# Substitutions in a minibinder against TsaE

The target is the tRNA threonylcarbamoyladenosine biosynthesis protein TsaE, from Alphaproteobacteria: MFKHIFDINEESKTKYIAEEVSKTCQKGDILALSGRMGSGKTTFIRYFIRNITDIKKVTSPSYNLMLPYTSNKLIIYHMDVWRIKNSEEVLPLGIVEMFESSIFLIEWAEKILDILPSNLLKVSIDIKNDIRVLKLEGNNTWKNKLKKLIDNEKV

The starting design is a 68-residue minibinder: MPEPIPPVLEANPNGSPVFDASRVPLSPDSTREELLRQVRAQLGLNGLDDPEVERAARFIVRMLLALR

Modelled complex:
Amino acid sequence: MFKHIFDINEESKTKYIAEEVSKTCQKGDILALSGRMGSGKTTFIRYFIRNITDIKKVTSPSYNLMLPYTSNKLIIYHMDVWRIKNSEEVLPLGIVEMFESSIFLIEWAEKILDILPSNLLKVSIDIKNDIRVLKLEGNNTWKNKLKKLIDNEKV
Amino acid sequence: MPEPIPPVLEANPNGSPVFDASRVPLSPDSTREELLRQVRAQLGLNGLDDPEVERAARFIVRMLLALR
């Protein structure tokens, strides 16, 4: 289990981290995003999707639950479960069967953590005393995939 | 000096007309089939195999209709 924290004082830092994470992702990967409204979750996801696809307009699916994005035999599901009370409202829709064949980017994922696989990457964005911090948490597979990103912080 | 919090990205839908269900008069059967046709066409354009297209399209349409 690894944990790494970035100070993200500028949007350009969020952009950089999102792009580097996206370069390591493949079918079966799930990013569980958490943080207060306005913390930068959608900003992170926008840069992620723009880097892995050629899609330029990325919006939060807050009122639509989920928006799919497709590029070169890959489907990315951007989910926002803000309106959902718990996993019982989404489990019957068949989300679990889709994890292996796609990438999921889930905002407010803490509401449905009980149905997410343990190999997810947690992305937490928080604002403390006007300082924005981004935390990555994952298993050893994620630690190895993100090694270059983490090592480049050691300047 | 504290950095300002970046603005939240606008919650604009993609400009794609493929599945703007808010503009389609609602009939569960006709709306579902129209959404499936549109989603299948978009997924097919991205090189997915037919079984992947069908499974993904059914899932996407279920998720879209869950808000109704």
């Amino acid at each position: 289990m690894f944990k790494h924290i970035f100070d993200i004082n500028e949007e350009s830092k969020t952009k950089y981290i999102a792009e580097e994470v996206s370069k390591t992702c493949q079918k079966g990967d799930i990013l569980a995003l958490s943080g207060r409204m306005g913390s930068g979750k959608t900003t992170f996801i926008r840069y992620f999707i723009r880097n892995i696809t050629d899609i330029k307009k990325v919006t939060s699916p807050s009122y639509n639950l989920m928006l799919p994005y497709t590029s070169n035999k890959l489907i990315i599901y951007h989910m926002d479960v803000w309106r959902i009370k718990n996993s019982e409202e989404v489990l019957p829709l068949g989300i679990v069967e889709m994890f292996e064949s796609s990438i999921f980017l889930i905002e407010w994922a803490e509401k449905i953590l009980d149905i997410l696989p343990s190999n997810l990457l947690k992305v937490s964005i928080d604002i403390k005393n006007d300082i924005r911090v981004l935390k990555l948490e994952g298993n050893n597979t994620w630690k190895n995939k993100l090694k270059k990103l983490i090592d480049n912080e050691k300047v | 000096m504290p950095e300002p919090i970046p603005p939240v990205l606008e919650a604009n839908p993609n400009g794609s007309p493929v599945f703007d269900a808010s503009r389609v008069p609602l009939s569960p059967d006709s709306t579902r089939e129209e959404l499936l046709r549109q989603v299948r066409a978009q997924l097919g354009l991205n090189g997915l195999d037919d079984p992947e297209v069908e499974r993904a399209a059914r899932f996407i349409v279920r998720m879209l209709l869950a808000l109704r």

The binder's second helix lays Phe59, Ile60 and Met63 on a largely nonpolar target surface that includes Met66, Tyr77, Leu93 and Met98. From the binder's first helix, Asn46 hydrogen-bonds to target Thr70 and Lys73. All complexes here are modelled, so every binding outcome is a prediction rather than a measurement.

## P6W and V8T

What follows from placing P6W and V8T in the binder's opening loop?

The pair is expected to make little difference. Neither original residue holds a contact, and although the binder shifts, Trp6 only grazes target Asn64 while Thr8 stays unengaged. The starting design remains the current lead.

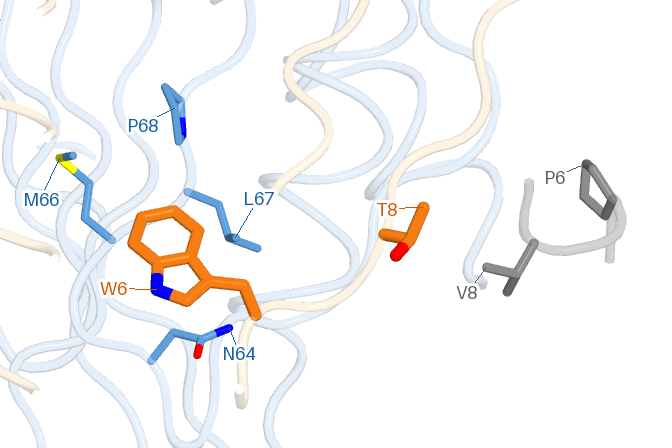
P6W and V8T near target Asn64, Met66, Leu67 and Pro68, with the old binder overlaid on the new pose, old side chains gray, new ones orange and target residues blue. These views use one predicted model apiece and draw its polar contacts as dashes; only those that persist from model to model count as bonds in the text.

## P2S and N12A

How does the binder respond to P2S in that loop and N12A in its first strand?

Predicted binding stays about level. Neither position touches the target consistently before or after, and the variant is set aside.

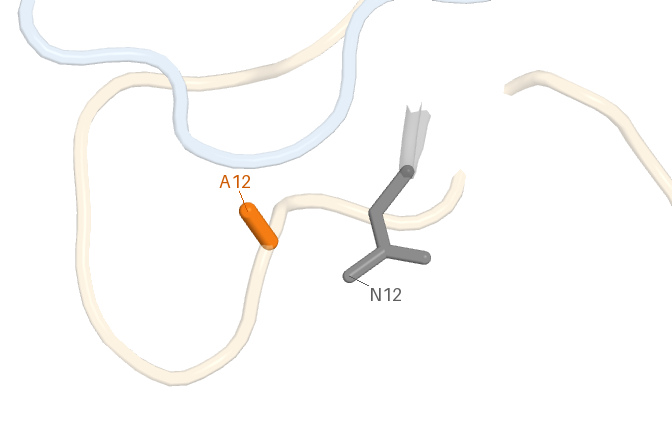
N12A, with the old binder overlaid on the new pose and no target residue close enough to draw.

## N12S

What about N12S alone?

This is expected neither to help nor to hurt. The pose moves, but serine, like the larger asparagine, finds no lasting partner, so the current lead stands.

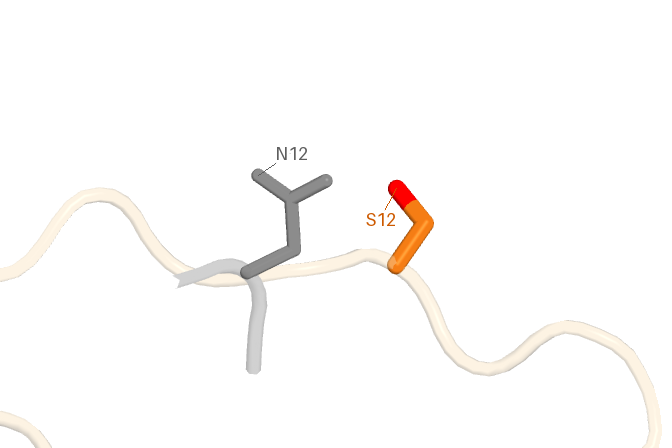
N12S, with the old binder superimposed on the new pose and no target residue within drawing range.

## L48W and L64V

What happens when L48W enlarges a loop residue and L64V trims the second helix?

No real change is expected, and neither is kept. Binder Leu48 touches target Lys73 and Ile75, whereas Trp48 reaches only Lys73; binder position 64 stays unengaged. As the binder shifts, its Asn46 loses target Thr70 while its Leu43 gains target Pro68, among other exchanges that may cancel out.

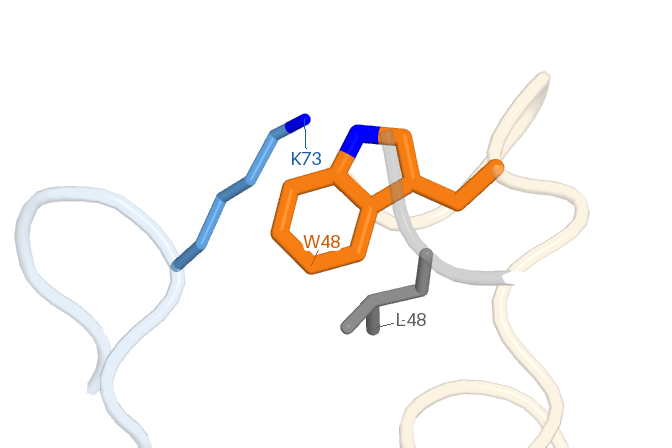
L48W beside target Lys73, with the old binder overlaid on the new pose.

## V8Y and L64M

Does combining V8Y with L64M change anything?

The expected effect is neutral. The pose shifts, but neither the tyrosine nor the methionine engages the target any more steadily than the residue it replaces. Both are dropped.

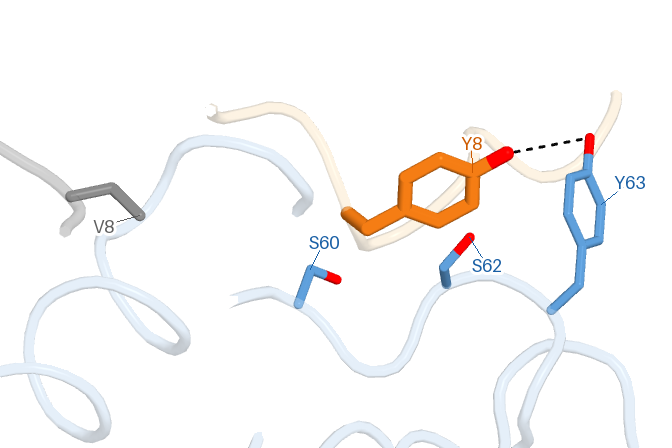
V8Y near target Ser60, Ser62 and Tyr63, with the old binder overlaid on the new pose.

## Q42F

What does Q42F do in the first helix?

It is expected to help. Binder Gln42 has no stable contact, but Phe42 rests against target Pro68 and Thr70, and binder Ala21 now meets target Asn64. Aromatic rings pack well against proline, which plausibly explains the gain. This variant becomes the current lead.

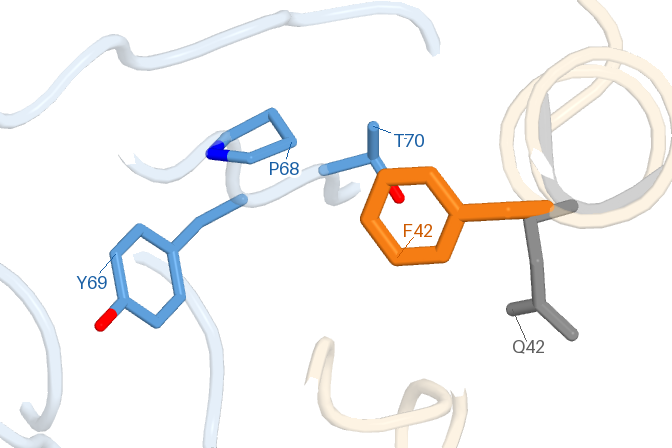
Q42F with target Pro68, Tyr69 and Thr70.

## F59G

How does F59G in the second helix fare?

This substitution is expected to hurt badly. Binder Phe59 sits among target Met66, Tyr77, Gly94, Ile95, Met98 and Phe104, and with glycine the binder cannot be placed reliably. Glycine probably leaves this hydrophobic pocket empty and may also loosen the helix. Phe59 stays.

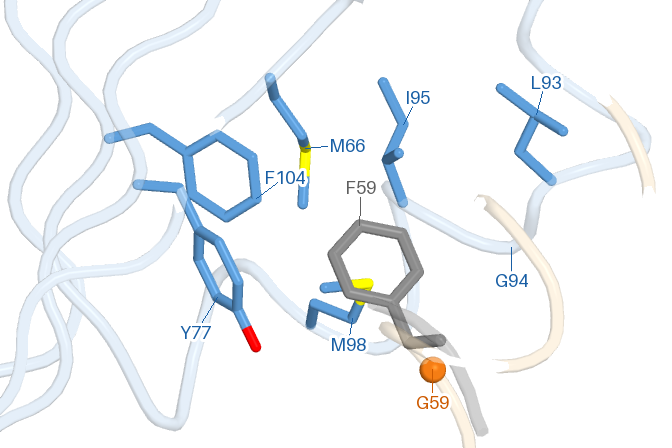
F59G amid target Met66, Tyr77, Ile95, Met98 and Phe104.

## E10L and N46L

What comes of introducing two leucines, E10L and N46L?

Together they are expected to hurt, and they are discarded. In the current lead, binder Glu10 forms a salt bridge with target Lys57, which leucine cannot make. Binder Leu46 still touches target Thr70 but loses asparagine's hydrogen bond to it, along with the backbone bond to Lys73. Polar losses at either position could be responsible.

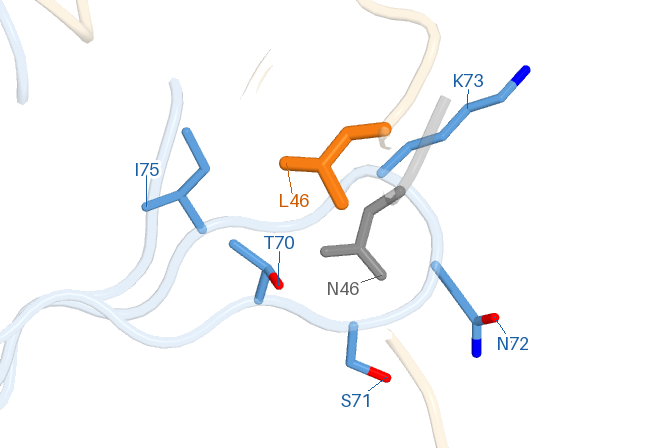
N46L with target Thr70, Ser71, Asn72, Lys73 and Ile75.

## P17T and L64A

Where does P17T in the second strand, paired with L64A, take the design?

The combination is expected to help and becomes the current lead. Binder Pro17 only brushes target Ile55, whereas Thr17 makes a backbone hydrogen bond with target Thr70. Binder Phe19 gains another with target Pro68, and binder Val18 and Asp20 settle against target Tyr69 and Leu67, respectively.

Proline lacks a backbone NH, so replacing it may let the strand pair with the target's. Binder position 64 makes only glancing contact either way, though its contribution cannot be separated.

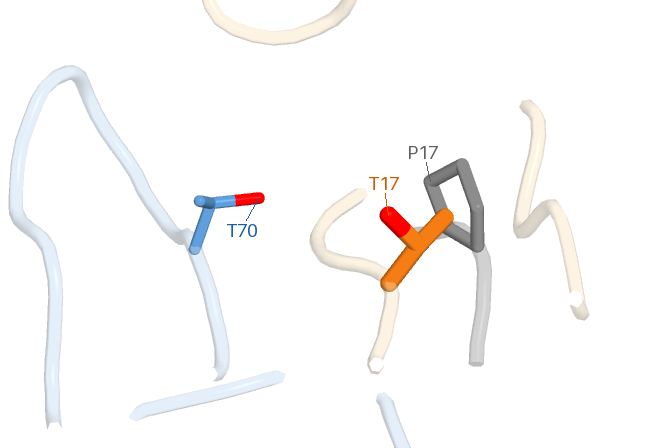
P17T beside target Thr70.

## F59Y and A64K

What if F59Y adds a hydroxyl and A64K a charge?

The pair is expected to hurt severely and is rejected. No dependable pose emerges, so the new contacts are unknown. The hydroxyl may suit the nonpolar pocket around binder Phe59 poorly, or lysine may not fit where alanine skims target Asn64.

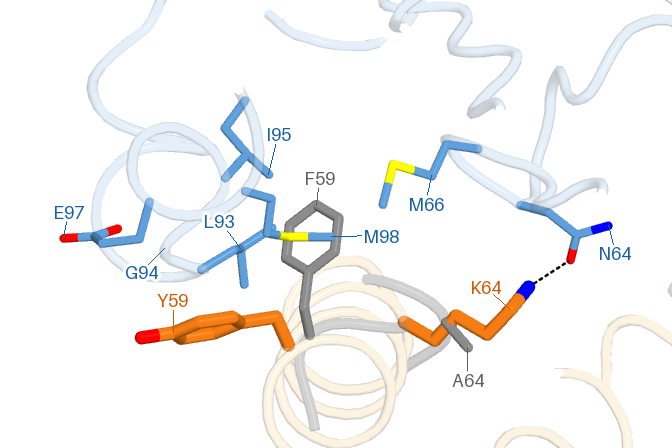
F59Y and A64K with target Asn64, Met66, Ile95, Glu97 and Met98.

## N46S and F59M

How do N46S and F59M compare with the current lead?

They are expected to hurt. Binder Ser46 loses the hydrogen bond to target Thr70, though its backbone bonds to Lys73. Binder Met59 occupies the phenylalanine's pocket but misses target Phe104. Either loss may outweigh the new contacts made by binder Glu10, and neither substitution is kept.

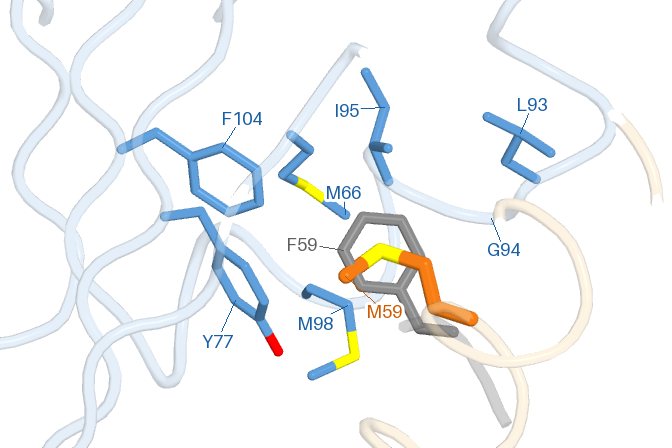
F59M among target Met66, Tyr77, Ile95, Met98 and Phe104.

## N46S and F59L

And if N46S comes with F59L?

This variant is also expected to hurt, leaving the current lead in place. Binder Ser46 again lacks the bond to target Thr70, and binder Leu59 reaches neither Gly94 nor Phe104 of the target. Aliphatic side chains may fill the pocket less fully than a ring, but the shared N46S could account for both results.

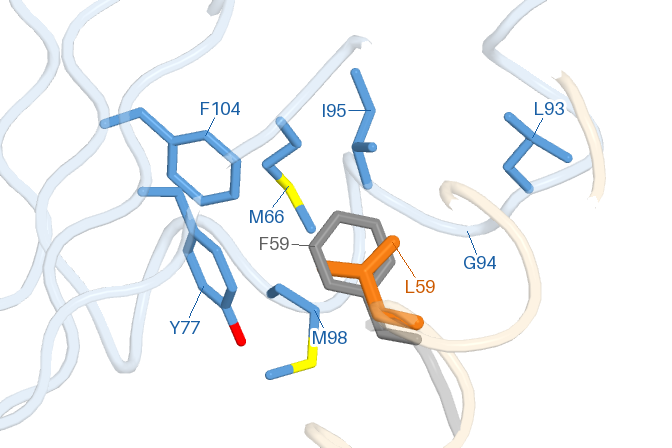
F59L among target Met66, Tyr77, Gly94, Met98 and Phe104.

## M1S and L48I

What is the effect of M1S at the N-terminus with L48I between the helices?

These substitutions are expected to help, and both join the current lead. Binder position 1 remains unengaged, Ile48 touches target Lys73 and Ile75 just as leucine does, and binder Phe42 loses a contact with target Tyr69. The contacts do not explain the gain.

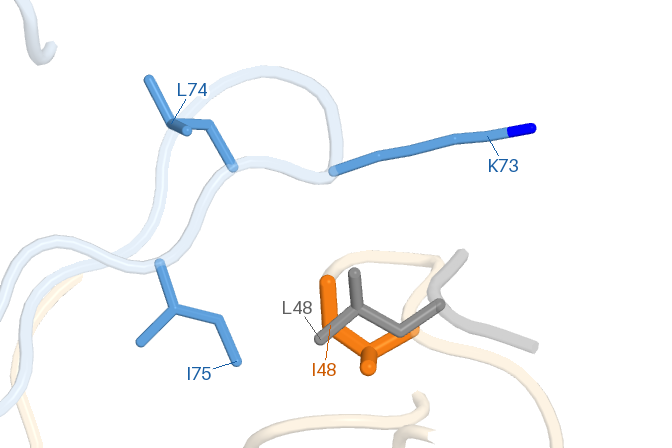
L48I with target Lys73, Leu74 and Ile75.

## L43F and E52I

How does the design take L43F and E52I, one in each helix?

They are expected to hurt greatly and are not adopted. In the current lead, binder Leu43 lies against target Ile75 and binder Glu52 just reaches target Lys27. The variant has no trustworthy pose, so crowding by the ring and loss of a favorable charge are only possible causes.

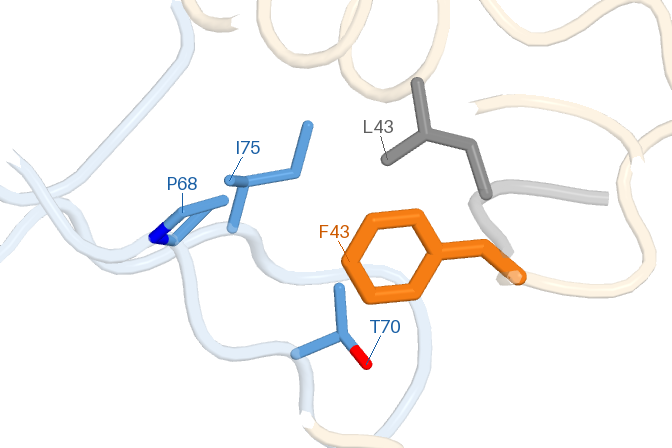
L43F near target Pro68, Thr70 and Ile75, with the variant overlaid on the earlier pose.

## M63F

What does M63F bring to the second helix?

It is expected to hurt. Binder Met63 contacts target Leu65, Met66, Met79 and Leu93; phenylalanine keeps these and adds Val90, so lost contacts are not the explanation. Perhaps a flexible chain fits this surface more comfortably than a rigid ring. Met63 is retained.

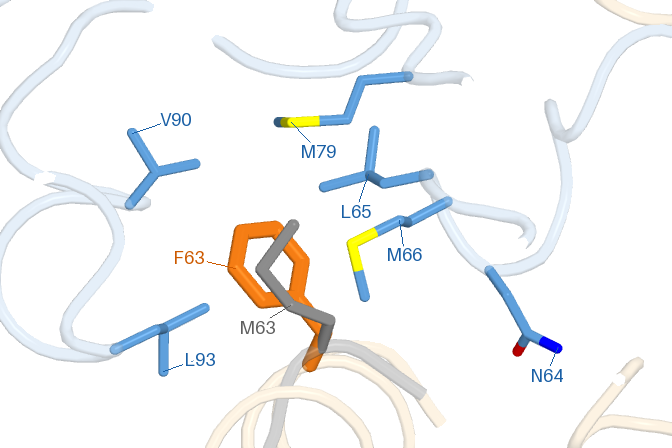
M63F with target Leu65, Met66, Met79, Val90 and Leu93.

## N12A and A66F

What happens when N12A returns alongside A66F?

The pairing is expected to help, making this the current lead. Binder Ala66 touches only target Leu93, while Phe66 also spans Leu65, Ile84 and Glu89. Unlike the asparagine it replaces, binder Ala12 meets target Asp54, and binder Asn14 and Ser16 gain hydrogen bonds to the backbone of target Thr53.

The ring plausibly buries more nonpolar surface. Yet N12A, part of a neutral variant earlier, now lies at the interface and may share the credit.

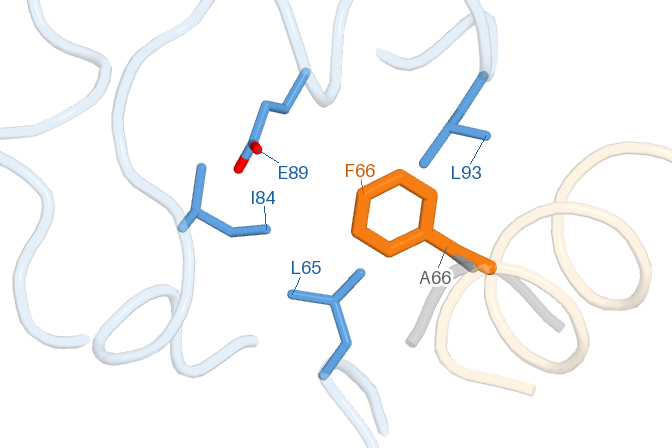
A66F with target Leu65, Ile84, Glu89 and Leu93.

## N46L and A56G

How does N46L fare in combination with A56G?

This variant is expected to hurt a great deal and is dropped. By now binder Asn46 hydrogen-bonds with target Thr70, Asn72 and Lys73, whereas leucine merely leans on Lys73 and Ile75. Binder position 56 makes only faint contact before and after, but glycine may destabilize its helix, compounding the lost bonds.

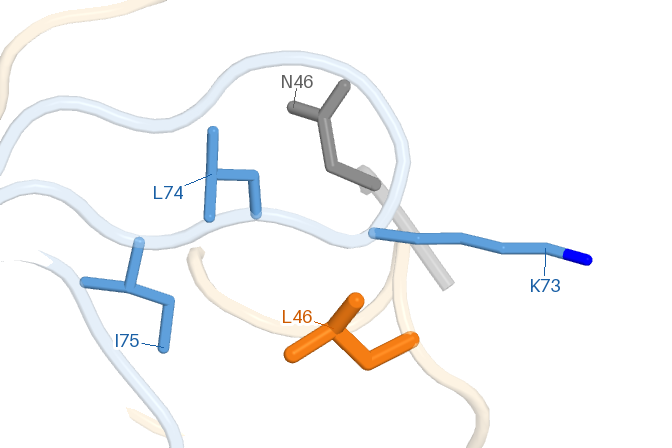
N46L near target Lys73, Leu74 and Ile75, with the old binder overlaid on the new pose.

## M63E

What results from M63E?

Glutamate is expected to hurt sharply, so methionine stays. The modelled binder no longer finds a convincing position. A likely reason is the cost of burying a charge against target Leu65, Met66, Met79 and Leu93, the nonpolar neighbors of binder Met63.

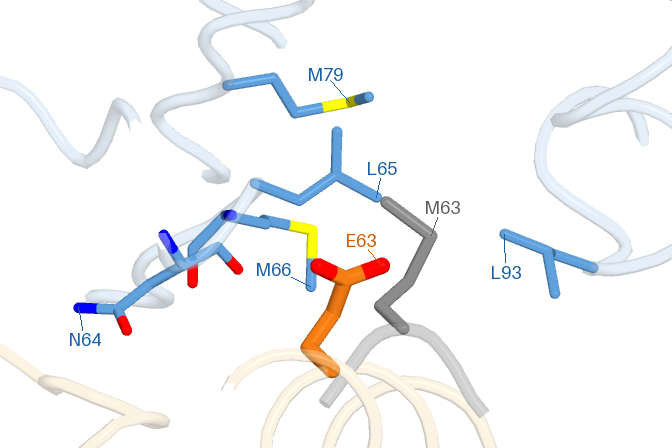
M63E near target Leu65, Met66, Met79 and Leu93, with the variant overlaid on the earlier pose.

## The resulting design

The best design overall carries M1S, N12A, P17T, Q42F, L48I, L64A and A66F. It is predicted to bind far better than the start, with a confidently modelled interface.

Its sequence is: SPEPIPPVLEAAPNGSTVFDASRVPLSPDSTREELLRQVRAFLGLNGIDDPEVERAARFIVRMALFLR

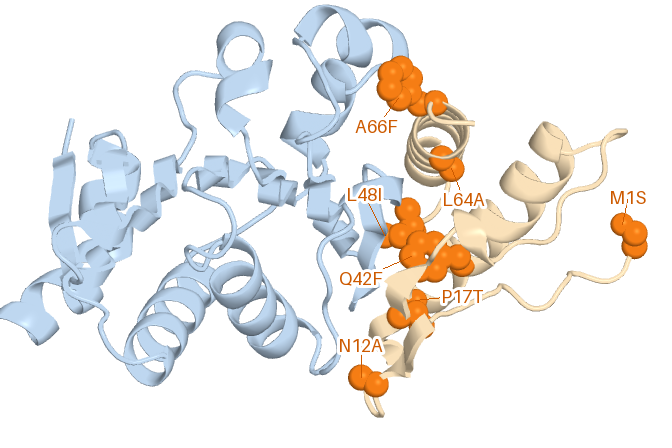
The whole final complex, with the target pale blue, the binder pale orange and side chains that differ from the start as orange spheres.

## What TsaE wants from a binder

The predictions favor a hydrophobic face on the binder's second helix: phenylalanine at 59 reaching target Phe104, flexible methionine at 63, and probably phenylalanine at 66 extending to target Ile84. Nearby, they favor phenylalanine at binder position 42 against target Pro68, and hydrogen-bonding asparagine at 46 beside target Thr70. Aliphatic residues at binder positions 43 and 48 cover target Ile75. They also favor a binder strand whose backbone pairs with target Pro68 and Thr70, as seen with threonine replacing proline at 17.

The clearest things to avoid in the binder are glycine at 59 and glutamate or, less severely, phenylalanine at 63. The predictions also disfavor leucine or serine at 46, the other replacements tried at 59, and L43F with E52I, although that evidence comes only from paired substitutions.